Mutating a minibinder against RecX

The target is the bacterial regulatory protein RecX.

Target sequence: MQVVNINYSKSKEVFEVVFEDETRLLLNYNIFEKYKVSVDMDFSEAEILEMKYFSDIERAKSRAINYISGKLKTKYEVRLKLKENGFAEDIIDEVLDILEKEEYLNDRVYCEIFIEDKKN

Starting binder, 66 residues: SEEFRRIRRLFERLMRRARRRVDRAAERAERNGYDRASLQELVRAIRVYMSIRRAYFRFLARNFGQ

Structure prediction before any mutation:
Amino acid sequence: MQVVNINYSKSKEVFEVVFEDETRLLLNYNIFEKYKVSVDMDFSEAEILEMKYFSDIERAKSRAINYISGKLKTKYEVRLKLKENGFAEDIIDEVLDILEKEEYLNDRVYCEIFIEDKKN
Amino acid sequence: SEEFRRIRRLFERLMRRARRRVDRAAERAERNGYDRASLQELVRAIRVYMSIRRAYFRFLARNFGQ
Repeated sequence: MQVVNINYSKSKEVFEVVFEDETRLLLNYNIFEKYKVSVDMDFSEAEILEMKYFSDIERAKSRAINYISGKLKTKYEVRLKLKENGFAEDIIDEVLDILEKEEYLNDRVYCEIFIEDKKN
Repeated sequence: SEEFRRIRRLFERLMRRARRRVDRAAERAERNGYDRASLQELVRAIRVYMSIRRAYFRFLARNFGQ
């Protein structure tokens, strides 16, 4: 499938890649650069699905981090937010693992803060 | 705290400056028909902006309740 046009959406923070059959793929900047996407390049269906999968991971991670900023959240709260935004369950599972490993989520610390806050 | 608010404002200023660089690079890329050089420049600007934003969100997370 050949790329015929590329645009950048400032509001969505994505590259919009348009193919010869007029289908569109939204890519985060990391995935766009990793695959060196440019007009006239040809991508297989498998490559397009791979780009979409990893781009969805990055986009969901970014959305989740924005939601967490300024207030501690549980994994359950983040899962619900990402479902509300339309991300698939396998994407959400992966993002939650990443966020816990990167220390954006800690349900034990959340419980400790919640308990301490209620004592007053 | 006063220091928390001061550092928050510094991050916000840095992010605004980096975002303007993204916007300008995006405008140049559009004018140049999204050629390889313009796309590379745009990606570099985005990367700088995102690194500052990530640092900001980590600062907020570490200072929860301030």

All structures and effects on binding described here are computed predictions, not measurements.

The first variant carries L60->I in the binder's second helix, where L60 grazes the target's S69 and G70. This variant is predicted to bind about as strongly as the starting design, which remains the running best. I60 rests against the target's S69, but exchanging one aliphatic side chain for another of the same size seems to matter little here.

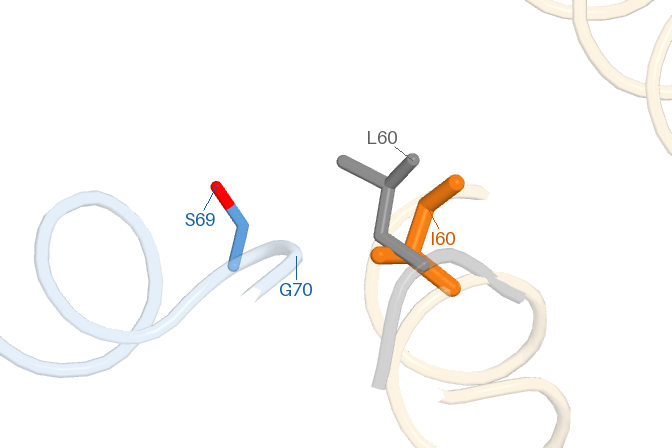
L60->I beside the target's S69 and G70, with the old side chain in gray, the new one in orange and target residues in blue. Dashes in these pictures mark polar contacts in a single prediction; the discussion ignores those that don't recur across predictions.

The next variant combines Y34->V and L60->N. The binder's Y34, in a loop, lies against the target's I6 and N7, while L60 grazes S69 and G70. Our model suggests that the pair hardly affects recognition of the target, and neither mutation is kept. V34 only brushes the target's N5, I6 and V39, N60 brushes S69, and the binder's F64 loses the target's G70. Neither original side chain appears essential at this stage.

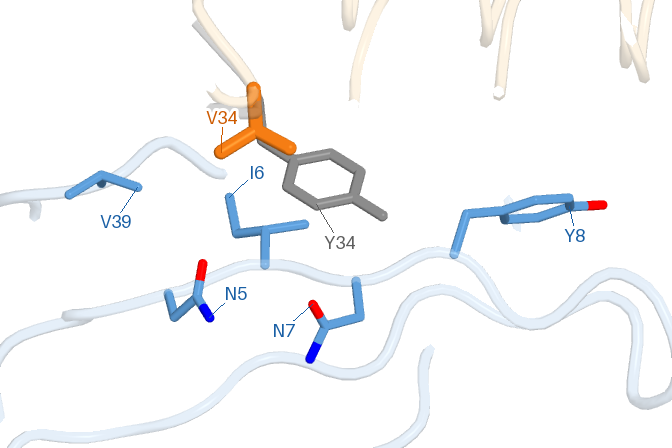
Y34->V with the target's N5, I6, N7, Y8 and V39.

F64->K alters a loop residue near the binder's C-terminus that touches the target's G70, K71, L72 and I113. The mutant is predicted to be roughly affinity-neutral, so F64 stays. K64 keeps contact with the target's L72 and hydrogen-bonds to the backbone of Y104. This polar contact may offset the loss of the ring's broader packing.

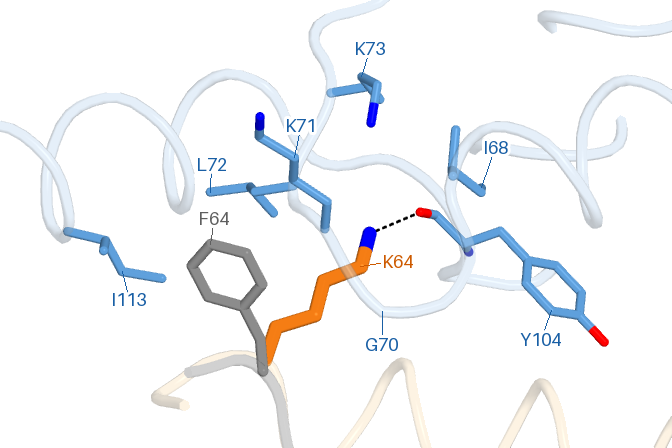
F64->K among target residues including G70, K71, L72, Y104 and I113.

F57->D replaces a ring in the second helix that lies across the target's I65, N66 and S69. The predicted outcome is a more stable complex, and this variant becomes the running best. D57 retains only the contact with the target's I65, and the binder's F64 loses I113, so added contact does not explain the gain. A small polar side chain may simply suit the neighborhood of the target's asparagine and serine better than a bulky ring.

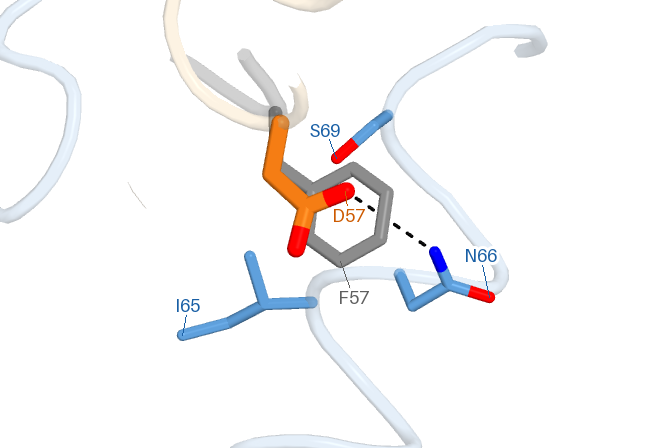
F57->D with the target's I65, N66 and S69.

R54->P changes a residue in the second helix that hydrogen-bonds to the target's Y29. In simulations of the complex, this variant is predicted to bind far less favorably than the running best, and it is dropped. The model cannot place it on the target with confidence. Proline lacks the backbone NH that a helix needs, so it probably distorts the helix that carries most of the interface.

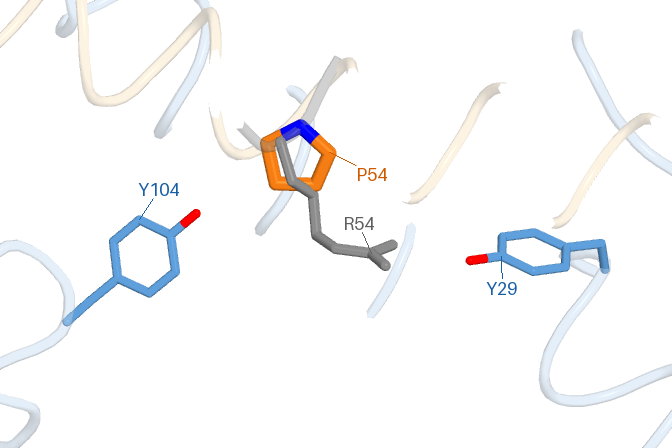
R54->P laid onto the earlier design's pose, with the target's Y29 and Y104.

Y49->F removes the hydroxyl from a second-helix tyrosine that only skims the target's E13. The variant is expected to bind less strongly, and Y49 is retained. F49 skims the same glutamate, yet the binder shifts on the target. The contacts do not explain the loss, though the tyrosine may help hold the binding pose indirectly.

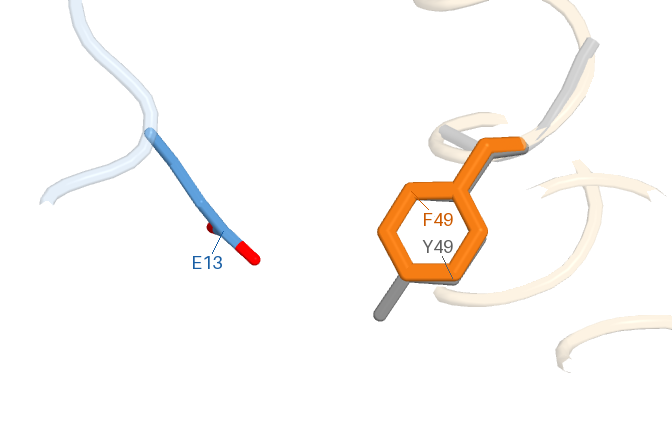
Y49->F near the target's E13.

R62->W falls near the end of the second helix, where the arginine has no lasting contact with the target. Our model suggests that the mutation hinders recognition, so it is not carried forward. W62 makes only glancing contact with the target's E103. One possible reason is that a positive charge suits this acidic neighborhood better than a large ring with little to bury itself against.

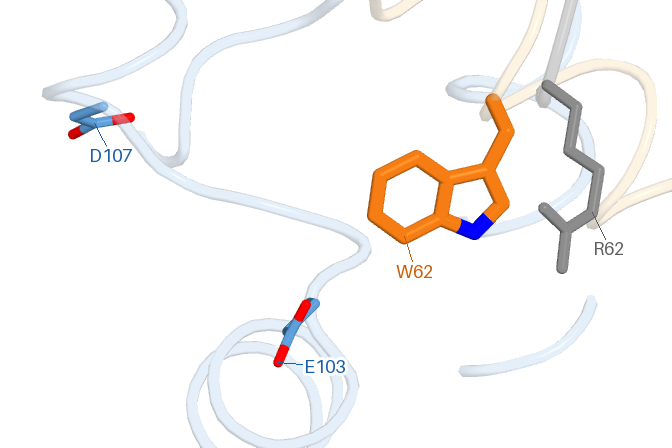
R62->W near the target's E103 and D107.

L39->E and Y49->W are made together in the second helix. The binder's L39 nestles against the target's I6, F15 and F32, and Y49 skims E13. The double mutant is predicted to be strongly affinity-reducing and is discarded. No reliable binding pose emerges. Forcing a charged glutamate into a hydrophobic patch is a likely cause, but position 49 has already proved sensitive, and this variant cannot separate the two effects.

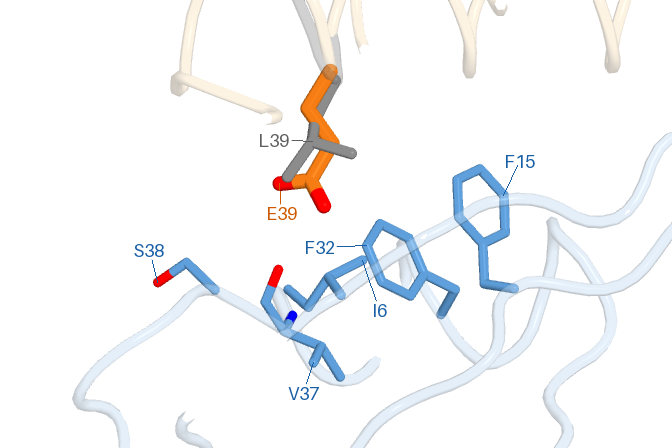
L39->E laid onto the earlier design's pose, with target residues including I6, F15 and F32.

Another variant pairs R47->P with R62->Y. The binder's R47, in the second helix, leans on the target's Y29 and forms a salt bridge with E33, whereas R62 has no stable partner. The computed outcome is a destabilized complex, and the running best stands. P47 still touches the target's Y29 but cannot form the salt bridge, and Y62 finds no partner. The binder's R54 loses its hydrogen bond to Y29, while its A26 and Y34 pick up the target's Y8. The lost charge pair, a proline within the helix and the change at position 62 could all contribute.

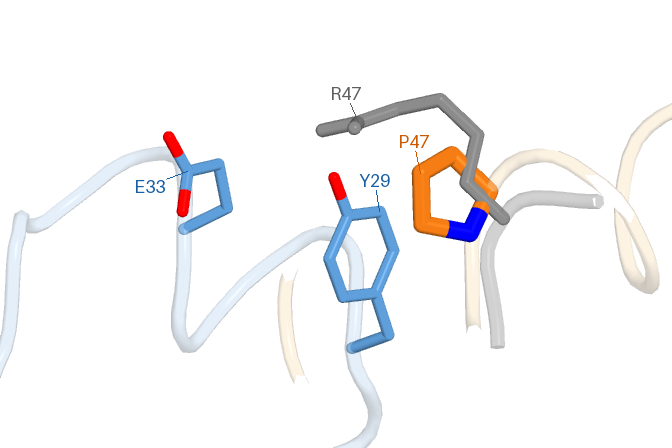
R47->P with the target's Y29 and E33.

R54->E and R58->I replace arginines one turn apart in the second helix. R54 hydrogen-bonds to the target's Y29, and R58 just reaches the target's Y104. In simulations, this variant is predicted to bind more favorably than the running best, and it takes that place. E54 has no steady partner, while I58 settles against the target's Y104. The binder's D57 gains contact with the target's N66, and its D23 loses K10. Isoleucine against an aromatic ring is a plausible benefit, although neither mutation can be credited alone. The hydrogen bond from position 54 seems dispensable, which supports a backbone explanation for the earlier proline result.

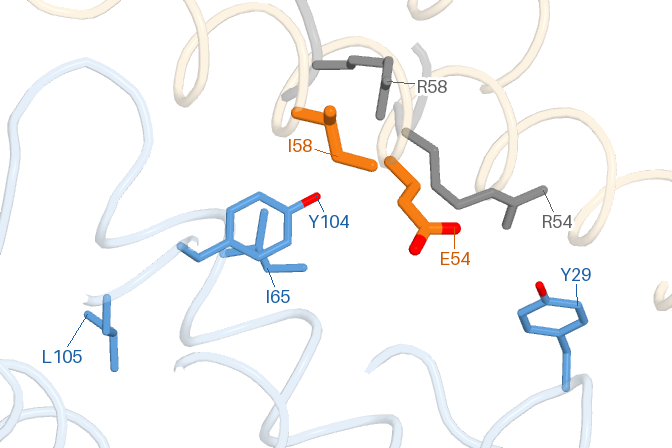
R54->E and R58->I with the target's Y29, I65, Y104 and L105.

L39->F puts an aromatic ring where the binder's leucine meets the target's I6, F15 and F32. The variant is predicted to bind far less strongly, and L39 stays. The model finds no dependable placement for this binder. Since phenylalanine is also hydrophobic, the site appears to select for size and shape, with the rigid ring perhaps unable to fit where leucine does.

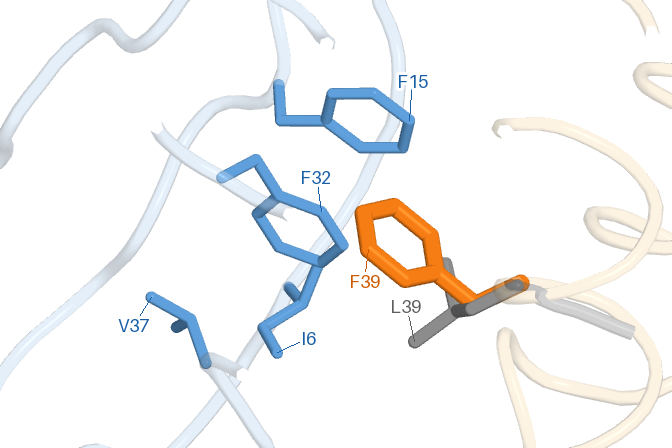
L39->F laid onto the earlier design's pose, with the target's I6, F15, F32 and V37.

R47->Y changes, this time on its own, the arginine that touches the target's Y29 and pairs with E33. Our model suggests that it hinders recognition of the target, and R47 is retained. Y47 preserves the contact with Y29 but not the salt bridge, and the binder's L39 loses the target's F15. Both replacements tried here keep Y29 and give up E33, so the charge pair is probably what makes arginine valuable.

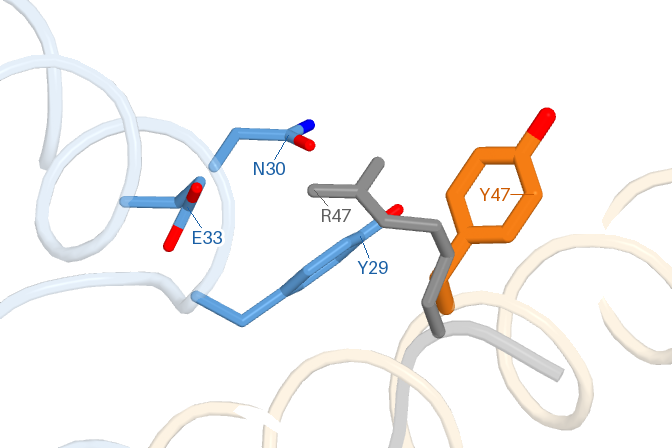
R47->Y with the target's Y29, N30 and E33.

D57->S shortens the aspartate, which in the running best touches and hydrogen-bonds to the target's N66. The mutant is predicted to be about affinity-neutral, and D57 remains. S57 touches the target's I65 instead, and the binder's R53 gains a hydrogen bond to the target's S62. This suggests that being small and polar matters more at position 57 than carrying a negative charge.

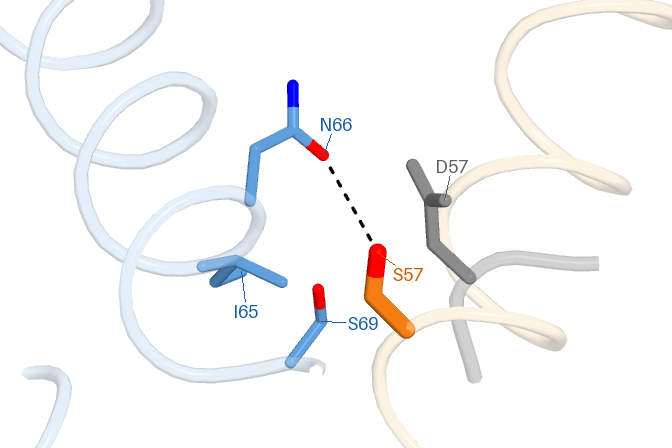
D57->S with the target's I65, N66 and S69.

I46->T alters a second-helix residue that sits against the rings of the target's Y8, F15 and Y29. The predicted outcome is a less stable complex, so the mutation is dropped. T46 reaches only Y29, and a new contact between the binder's A26 and the target's Y8 does not make up the difference. Threonine is likely too small and too polar to fill this aromatic cluster.

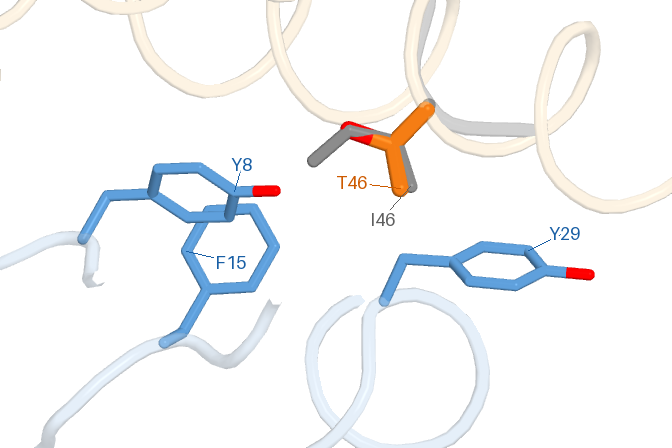
I46->T with the target's Y8, F15 and Y29.

L60->Y and A61->H introduce neighboring rings late in the second helix. L60 now rests on the target's S69, and A61 lightly touches I68 and S69. In simulations, the variant is computed to bind less favorably than the running best, and it is set aside. Y60 contacts the target's S69 and G70, and H61 contacts Y104. The binder's D23 regains the target's K10 and its R53 hydrogen-bonds to S62, but its D57 loses contact with N66. The rings may crowd this end of the interface, though the contacts give no clear explanation and neither mutation is isolated.

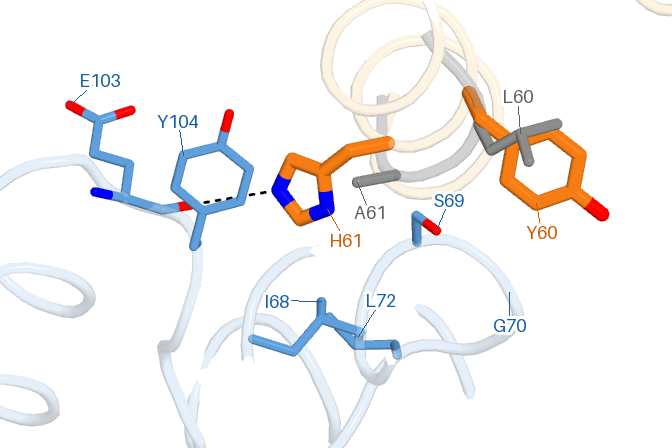
L60->Y and A61->H with target residues including I68, S69, G70 and Y104.

A26->Y enlarges a residue in the binder's first helix that touches the target's K10. The variant is expected to bind much more strongly, and it becomes the running best. Y26 lies against both Y8 and K10 of the target. The binder's D23 forms a salt bridge with K10, and its Y34 hydrogen-bonds to the backbone of Y8. In exchange, the binder's R19 loses its salt bridge with the target's E13, and its L39 loses F32. The tyrosine likely fills space that alanine left open, meeting an aromatic ring and the lysine's hydrocarbon stem while helping the first helix seat.

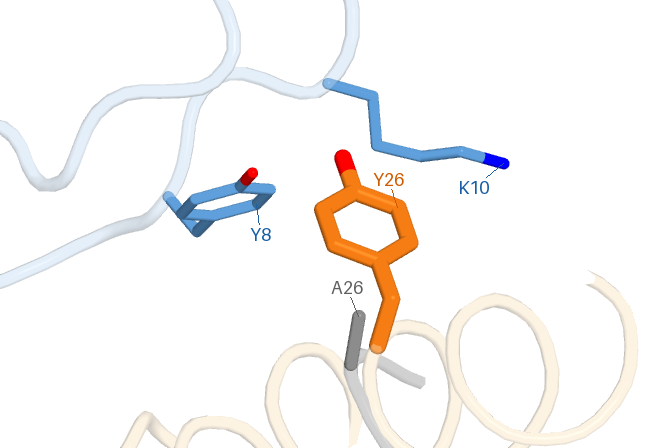
A26->Y with the target's Y8 and K10.

Q40->R changes a second-helix residue that makes no persistent contact with the target. Our model suggests that it has little effect on recognition, and Q40 is kept. R40 finds no partner either, so the added charge is probably too far from the target to matter.

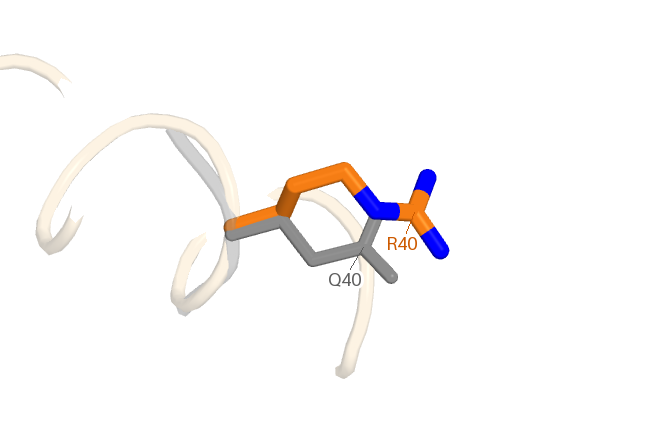
Q40->R, with no target residue close enough to be drawn.

A61->I enlarges the second-helix alanine, which in the running best touches the target's Y104. The mutant is predicted to be affinity-enhancing and becomes the new running best. I61 fits against the target's I68, S69 and Y104. The binder's D57 gains a hydrogen bond to S69 and its F64 gains I68 and S69, while its I58 gives up Y104. A branched hydrophobic side chain seems to fill the gap between the target's isoleucine and tyrosine, letting nearby binder residues settle in.

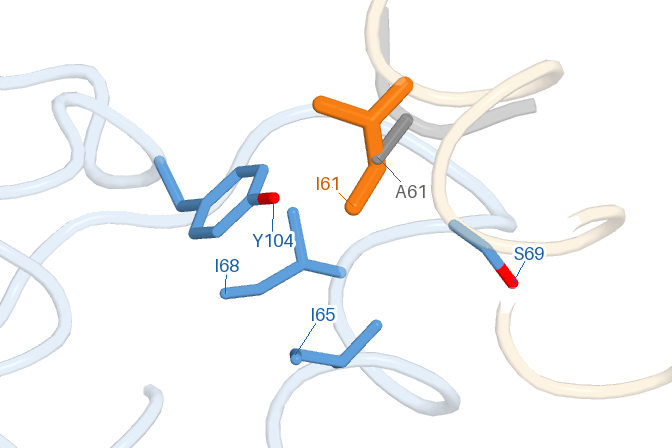
A61->I with the target's I65, I68, S69 and Y104.

D57->N removes the charge from the aspartate, which now touches and hydrogen-bonds to both N66 and S69 of the target. The mutation is predicted to leave the complex about as stable as before, so D57 stays. N57 lies against the target's I65 and S69 and keeps the hydrogen bond to S69. As with serine, a compact polar side chain appears to be enough.

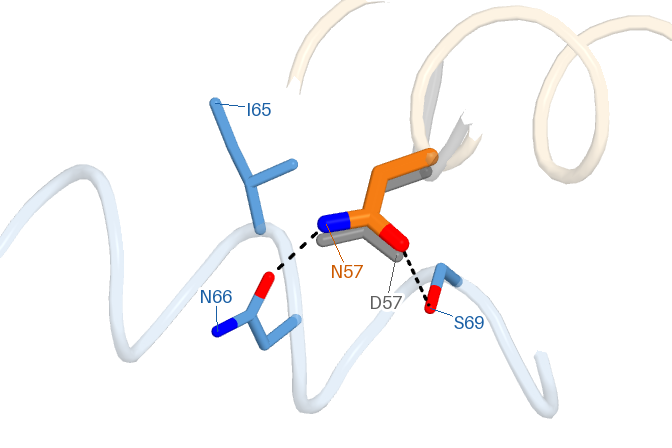
D57->N with the target's I65, N66 and S69.

The best design overall carries A26->Y, R54->E, F57->D, R58->I and A61->I. It is predicted to bind far better than the starting design, and its interface is modelled with confidence.

Final binder: SEEFRRIRRLFERLMRRARRRVDRAYERAERNGYDRASLQELVRAIRVYMSIREAYDIFLIRNFGQ

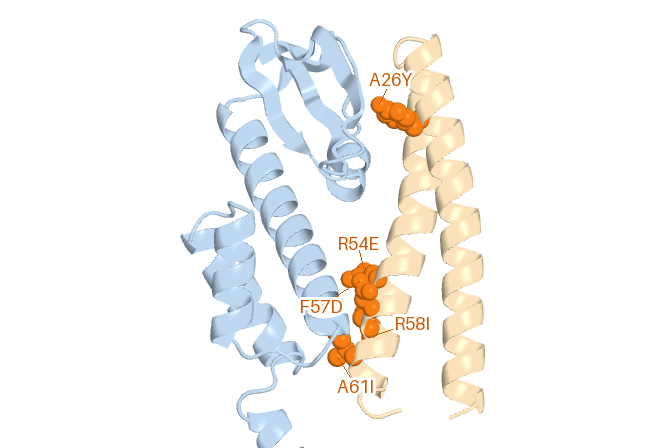
The whole final complex, with the target in pale blue, the binder in pale orange and the side chains that differ from the start as orange spheres.

The predictions favor a binder with a closely fitted hydrophobic face along its second helix. The binder's L39, L42, V43, I46 and M50 cover the target's I6, Y8, F15, Y29 and F32. Of these, only positions 39 and 46 were varied, and they favor the original leucine and isoleucine over a bulkier ring at 39 or a smaller polar group at 46. Beside this core, the predictions favor arginine at binder position 47, paired with the target's E33, and tyrosine at 26, against the target's Y8 and K10. Salt bridges from the binder's D23 to K10 and from its R53 to E13 also appear in the final model, though neither residue was mutated.

At the other end of the interface, the predictions favor a small polar residue at binder position 57, facing the target's N66 and S69, and isoleucine at 61, between the target's I68 and Y104. The binder's E54 and I58 are supported only as a pair. Positions 34, 40, 60 and 64 tolerate some substitutions with little predicted change.

The predictions argue against proline within the second helix, against giving up the salt bridge at position 47 and against placing rings at 60 and 61 together. Charge at 39 is suspect, although it was tried only alongside another mutation. They also favor keeping the binder's Y49 and R62, since even a residue with little direct contact can matter to the modelled complex.